Nanobody design against the mRNA interferase RelE

The starting design is a nanobody that lays its CDR3 along a strand of RelE, an mRNA interferase from Actinomycetes, while its other loops and framework rest against the neighbouring helices.

Target: MTYRVEFTRAAAKQVRKLPRQIRDRILTAVAGLAAEPRPQGAKKLVGEDTAWRIRIGNYRVIYDVLDEELIVTVVRAGHRREVYRR

Starting design: DVQLVESGGGLVQAGGSLRLSCAASGFTPRTVSSYWGRQAPGKGREWVSDIEYETGITYYASSVKGRFTISRDNAKNTLYLQMNNLKPEDTALYYCVKLLRISRNIFRLVWGQGTQVTVSS

Predicted starting complex, target first:
Amino acid sequence: MTYRVEFTRAAAKQVRKLPRQIRDRILTAVAGLAAEPRPQGAKKLVGEDTAWRIRIGNYRVIYDVLDEELIVTVVRAGHRREVYRR
Amino acid sequence: DVQLVESGGGLVQAGGSLRLSCAASGFTPRTVSSYWGRQAPGKGREWVSDIEYETGITYYASSVKGRFTISRDNAKNTLYLQMNNLKPEDTALYYCVKLLRISRNIFRLVWGQGTQVTVSS
């Protein structure tokens, strides 16, 4: 099964502002979520029903997995010291 | 739905050239970002080149700078990669990736299956 990969407007804006090499590494990792939305090293966020996190170097991607719709939605992407701030 | 199809790969001797194309099928929402990546056997995926759609500014990985040129034809929704002075280390499956604006609040990542480039010495 293959998931569609989507971004919220906020997450798309965050990704476009990242340094290019990091942005492209993040987009490559996020594209992989289409085939495997819960890759090795992914962690489910505490207190969330559908939210997960993956790590790319010092950067984090927070996303929702909707198994019934086959959608992964990236909701935040950024440096680990900033990504958990709202 | 949008499908991306890469073409133009093949077998070429070192020093040769190839031009890759990435065409989008169907009605294509506005492209926000688009780039070429590659995946060599047994290695992870790697970014190669991108172009900012609003400005036309191009960017390249250091390993391909001066040899590869990215371009686009917005009327045809097609992204190109001109590859000159090819080296055996350029051997990889080349794929294009686009970030599309589906709606005001939803952006979709799409990618193609890739086109194989094999550079013999």

Numbering is sequential along each chain and follows no antibody scheme. Binder Asn105, Phe107 and Leu109 form backbone hydrogen bonds with target Arg9, Phe7 and Val5, respectively. In CDR2, Asp50 and Glu52 form salt bridges with target Arg20 and Arg23. All structures and shifts in binding described here are computed, and none has been checked by experiment.

Trial 1 combines p.Tyr35Arg, p.Tyr59Gln and p.Arg104Gly. The tyrosines touch target Leu27 and Arg20, respectively, and Arg104 lies near target Arg9. Predicted affinity is lower, so the starting design remains the current lead. Gln59 and the Gly104 backbone gain hydrogen bonds, but Arg35 only grazes target Asp24, Leu27 and Thr28. Lost aromatic packing may outweigh the gains.

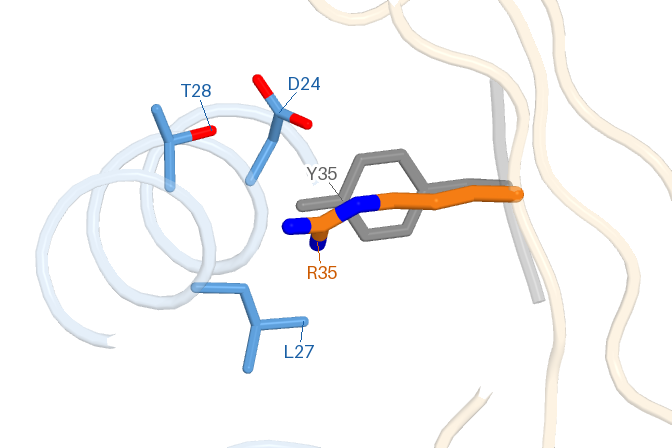
The p.Tyr35Arg change, with the old side chain gray, the new one orange, and target Asp24, Leu27 and Thr28 blue. In every panel, a dashed line is a polar contact in that particular model; some don't hold up in repeat predictions, and the text doesn't count them.

Trial 2 makes p.Asn105Asp, where the CDR3 backbone pairs with target Arg9. The variant comes out ahead in the prediction and becomes the current lead. The backbone bond is unchanged, so the likely benefit is a negative charge near a basic part of the target.

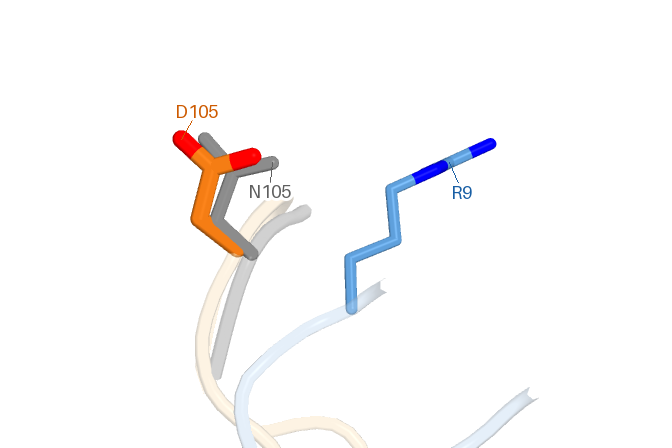
The p.Asn105Asp change beside target Arg9.

Trial 3 tests p.Val32Ile at a CDR1 residue resting against target Arg16. Predicted affinity is lower. Isoleucine keeps that contact, but binder Trp47 loses its packing against target Gln21, perhaps because the extra bulk shifts the binder.

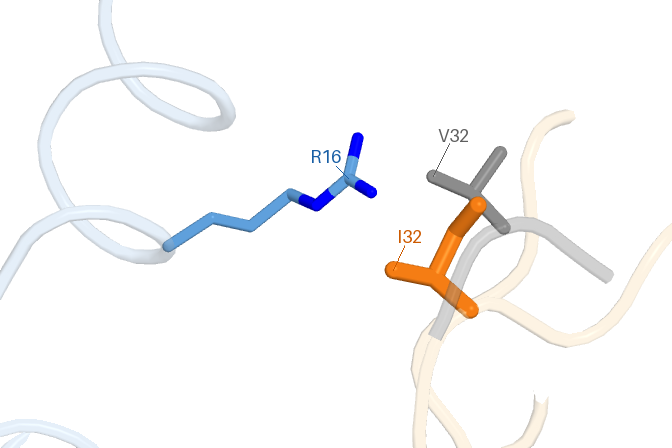
The p.Val32Ile change beside target Arg16.

Trial 4 brings together p.Ile57Ala, p.Ile102Val and p.Phe107Asp. Neither isoleucine has a lasting target contact, while the Phe107 side chain lies against target Arg9 and Ala12. Predicted affinity is higher, and all three changes are carried forward. Asp107 keeps the backbone bond and the Ala12 contact, and binder Leu109 now reaches target Val30. An acid plausibly suits the space near target Arg9 and Arg16, though this trial cannot apportion credit.

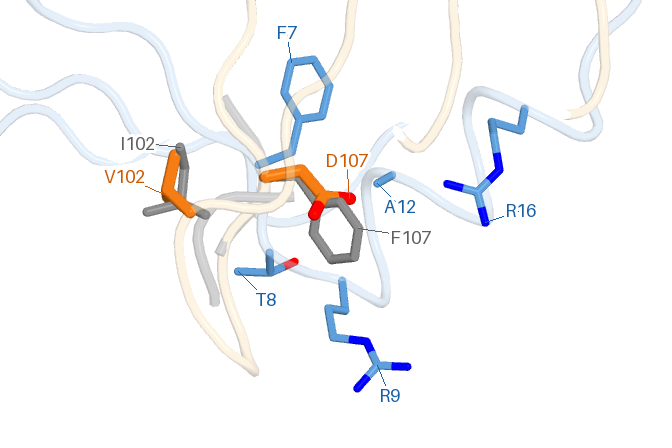
The p.Phe107Asp and p.Ile102Val changes with target Phe7, Arg9, Ala12 and Arg16.

Trial 5 pairs p.Val32Leu with p.Thr58Ile. Val32 now only brushes target Arg16, and Thr58 makes no consistent contact. The pair falls behind in the prediction. Leucine packs no better, and binder Tyr35 and Arg45 lose their bonds to target Asp24. Extra bulk at position 32 may again disturb the fit.

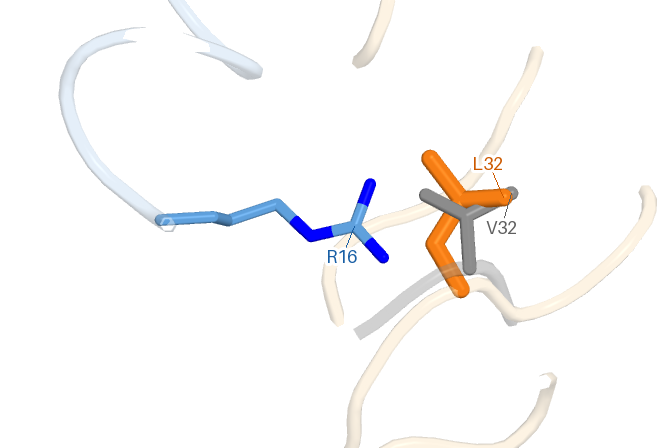
The p.Val32Leu change beside target Arg16.

Trial 6 applies p.Arg101Asn and p.Arg108Glu in CDR3. Arg101 sits near target Arg9 and Arg16, and Arg108 leans on target Arg4 and Glu6. The result is lower predicted affinity. Asn101 makes no stable contact, and Glu108 retains only Arg4. Any relief of repulsion between arginines may be offset by losing the contact with acidic Glu6.

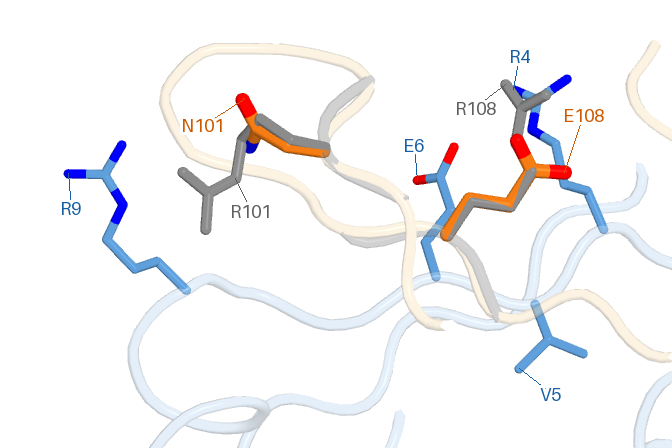
The p.Arg108Glu and p.Arg101Asn changes with target Arg4, Val5, Glu6 and Arg9.

Trial 7 makes p.Arg101Ile, p.Asp105Tyr and p.Arg108Lys, replacing the same arginines and the aspartate paired with target Arg9. It comes out far behind in the prediction. The binder cannot be placed reliably, so no contacts explain the drop, though losing the charge at 105 may contribute.

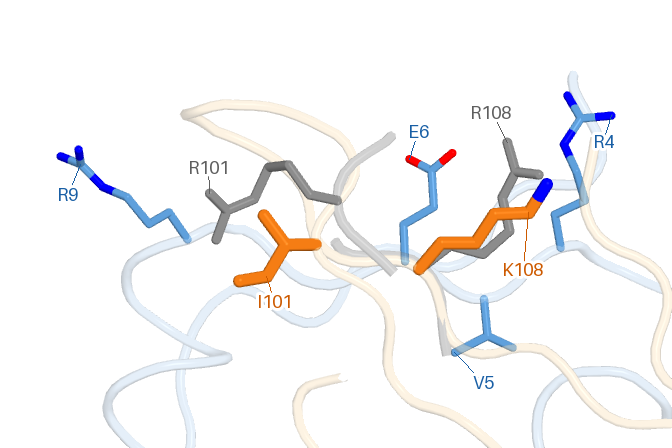
The p.Arg108Lys and p.Arg101Ile changes with target Arg4, Val5, Glu6 and Arg9.

Trial 8 combines p.Leu100Phe and p.Asp107Leu. Leu100 has no regular target partner, while Asp107 bonds to the backbone of target Phe7 and touches Ala12. Predicted affinity is much lower. Leu107 preserves both contacts and Phe100 adds none, but binder Arg45 releases target Asp24 and Thr28. The missing negative charge is a plausible cause.

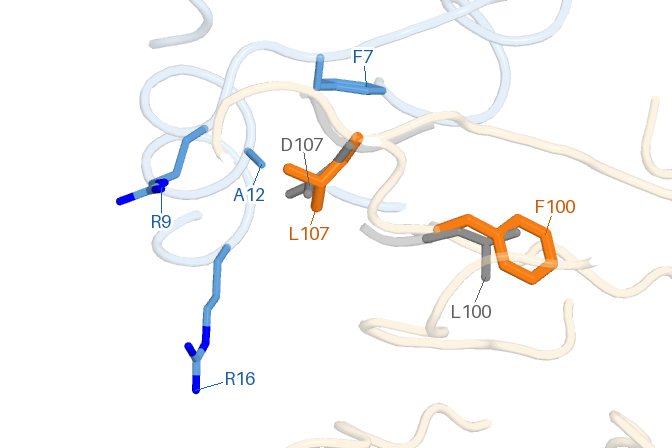
The p.Asp107Leu and p.Leu100Phe changes with target Phe7, Arg9, Ala12 and Arg16.

Trial 9 joins p.Val32Ile, beside target Arg16, to p.Asp107Leu, beside target Phe7 and Ala12. The prediction puts it far behind. Ile32 fits more closely against Arg16 and Leu107 holds the strand pairing, yet binder Arg45 loses the same bonds. Both changes may cost something, since Ile32 is also unfavourable alone.

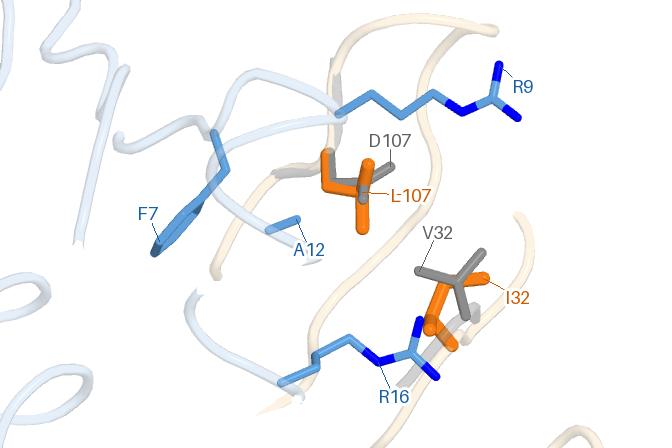
The p.Asp107Leu and p.Val32Ile changes with target Phe7, Arg9, Ala12 and Arg16.

Trial 10 tests p.Glu52Trp at a CDR2 residue that no longer holds a target contact in the current lead. Predicted affinity is about the same, and the change is not kept. Trp52 lies against target Arg16 and binder Trp47 gains contacts, while Tyr35 and Arg45 let go of target Asp24. These effects may cancel.

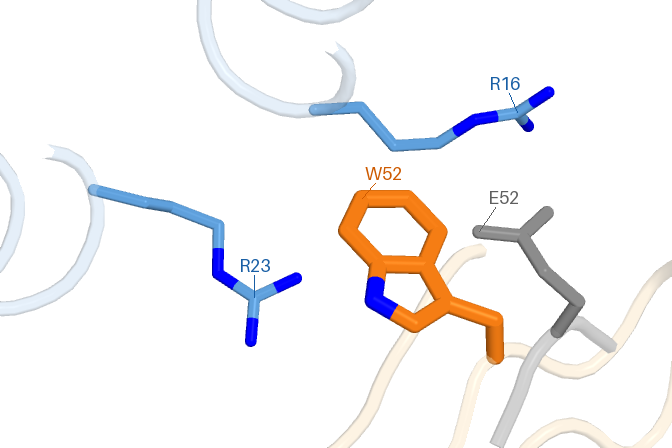
The p.Glu52Trp change with target Arg16 and Arg23.

Trial 11 makes p.Arg101Asp, near target Arg9 and Arg16, and p.Asp107Tyr, against target Phe7 and Ala12. Much lower predicted affinity follows. Tyr107 keeps the local contacts, and Asp101 finds no partner. An acid at 101 apparently cannot stand in for one at 107.

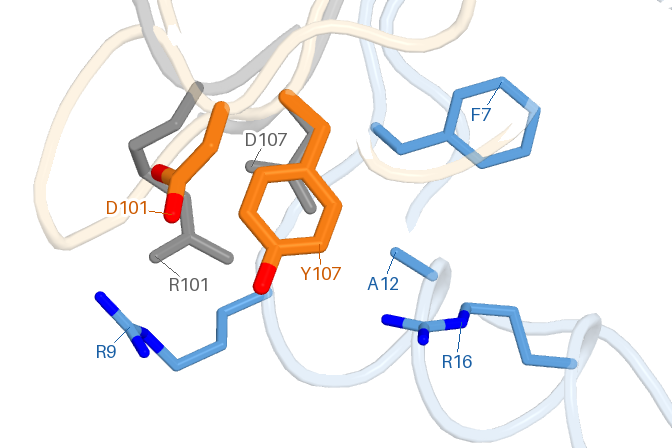
The p.Asp107Tyr and p.Arg101Asp changes with target Phe7, Arg9, Ala12 and Arg16.

Trial 12 combines p.Leu99Val, p.Arg104Tyr and p.Arg108Glu. On the target, Leu99 touches Phe7, the Arg104 backbone bonds to Arg9, and Arg108 meets Arg4 and Glu6. The variant lands far behind in the prediction, with no dependable binding geometry. Shortening Leu99 and reversing the charge at 108 could both loosen the hold on the strand.

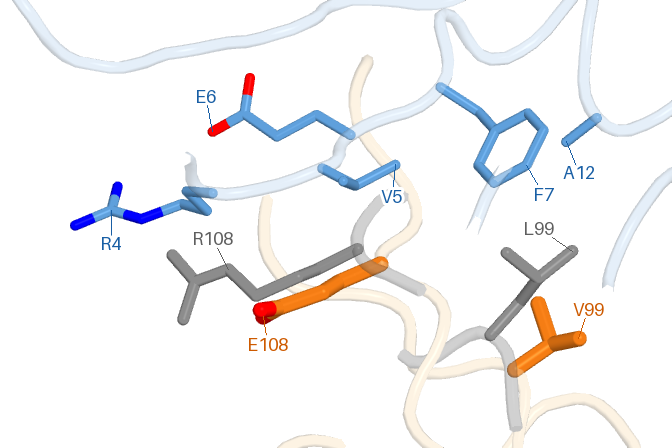
The p.Arg108Glu and p.Leu99Val changes with target Arg4, Glu6, Phe7 and Ala12.

Trial 13 makes p.Asp107Trp alone, at the contact with target Phe7 and Ala12. Predicted affinity is much lower. Tryptophan keeps both contacts and adds target Arg16, but binder Tyr35 and Arg45 lose target Asp24. This isolates position 107 and suggests that a small acid is worth more there than added packing, although size and charge are not separated.

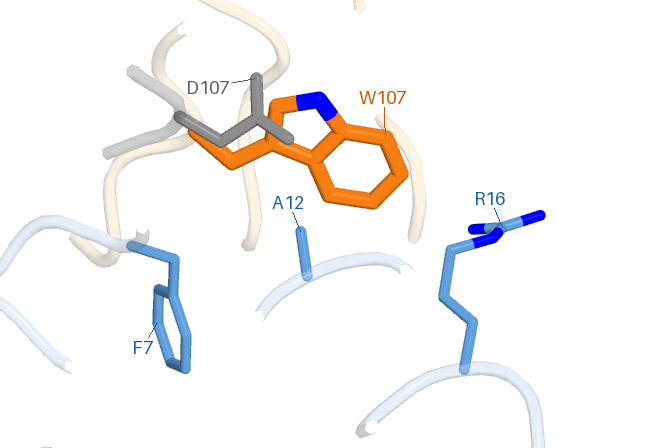
The p.Asp107Trp change with target Phe7, Ala12 and Arg16.

Trial 14 applies p.Tyr35Lys, p.Arg101Ser and p.Asp105Gln. Tyr35 hydrogen-bonds to target Asp24 and covers Leu27, while the other two lie by target Arg9. The variant comes out behind in the prediction. Lys35 forms a salt bridge with Asp24, Ser101 bonds to Arg9, and Gln105 keeps the backbone pairing. The new bonds probably do not repay the lost Leu27 packing and the lost charge at 105.

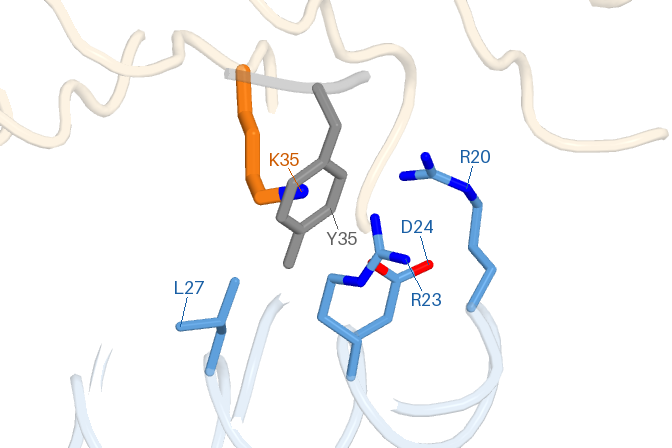
The p.Tyr35Lys change with target Arg20, Arg23, Asp24 and Leu27.

Trial 15 pairs p.Asp50Arg with p.Arg108Ser. Asp50 forms salt bridges with target Arg20 and Arg23, and Arg108 rests on target Arg4 and Glu6. Predicted affinity is far lower, and the binder's placement becomes uncertain. An arginine facing two target arginines would probably be repelled, though the serine may share responsibility.

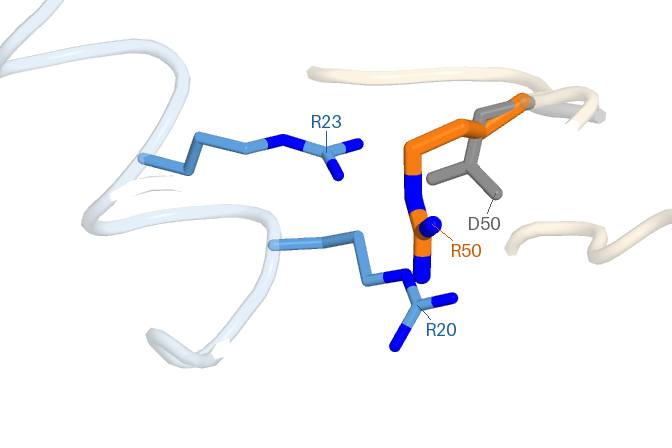
The p.Asp50Arg change, laid onto the earlier design's pose, with target Arg20 and Arg23.

Trial 16 combines p.Ser33Val and p.Glu52Asp. Ser33 in CDR1 touches target Arg16, while Glu52 has no settled partner. The pair comes out ahead in the prediction and becomes the current lead. Val33 and its neighbour Val32 now both press against Arg16, Asp52 makes no lasting contact, and binder Arg45 loses its salt bridge to target Asp24. Valine may better support the arginine's aliphatic stem, but neither change is tested alone.

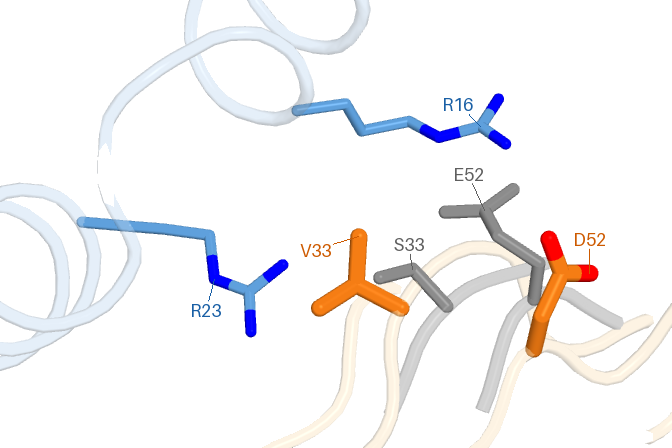
The p.Ser33Val and p.Glu52Asp changes with target Arg16 and Arg23.

Trial 17 makes p.Val33Thr, p.Leu100Phe and p.Asp107Ile. Val33 rests on target Arg16, Leu100 lacks a firm contact, and Asp107 meets target Phe7 and Ala12. Predicted affinity is much lower. Thr33 only skims target Arg16 and Arg23, Phe100 adds no contact, and Ile107 gains packing against target Arg9. Packing again seems a poor substitute for the acid, and the looser fit at 33 may add to the loss.

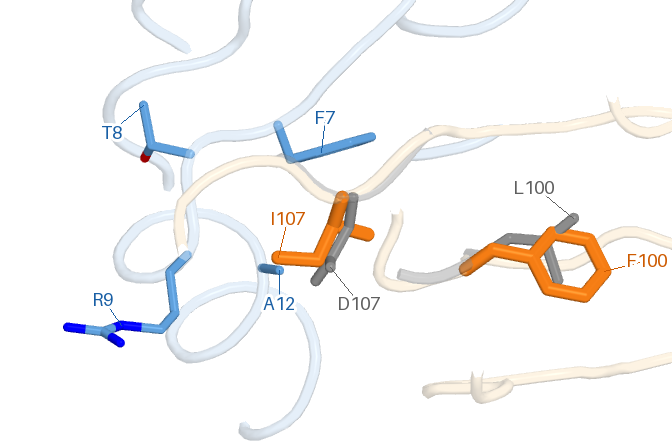
The p.Asp107Ile and p.Leu100Phe changes with target Phe7, Thr8, Arg9 and Ala12.

The best design overall comes from trial 16 and carries p.Ser33Val, p.Glu52Asp, p.Ile57Ala, p.Ile102Val, p.Asn105Asp and p.Phe107Asp. Its predicted affinity is far higher than that of the starting design, and its interface is modelled with confidence.

Final design: DVQLVESGGGLVQAGGSLRLSCAASGFTPRTVVSYWGRQAPGKGREWVSDIDYETGATYYASSVKGRFTISRDNAKNTLYLQMNNLKPEDTALYYCVKLLRVSRDIDRLVWGQGTQVTVSS

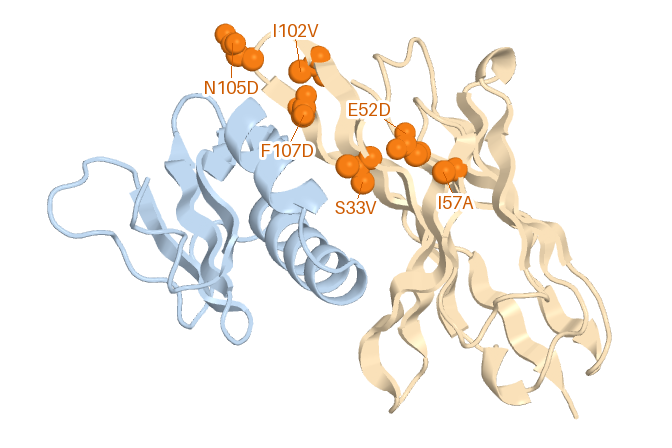
The whole final complex, with the target pale blue, the binder pale orange and side chains that differ from the start as orange spheres.

The predictions favour a binder that pairs its CDR3 backbone with the target strand through positions 105, 107 and 109, with aspartate at both 105 and 107. Single changes support those two choices. The modelled interface also relies on hydrophobic Val97, Leu99, Leu109 and Trp111 covering target Val5, Phe7, Leu27, Val30, Ala31 and Ala34, though none is varied alone. Combined changes suggest keeping Asp50 against target Arg20 and Arg23, Tyr35 across target Asp24 and Leu27, and Arg108 over the strand. Compact valines at 32 and 33 appear to suit target Arg16.

The predictions argue against hydrophobic or aromatic residues at 107, larger side chains at 32, and positive charge at 35 or 50. They also give no support to removing every arginine near this basic target, since all variants replacing binder Arg101, Arg104 or Arg108, always alongside other changes, come out behind.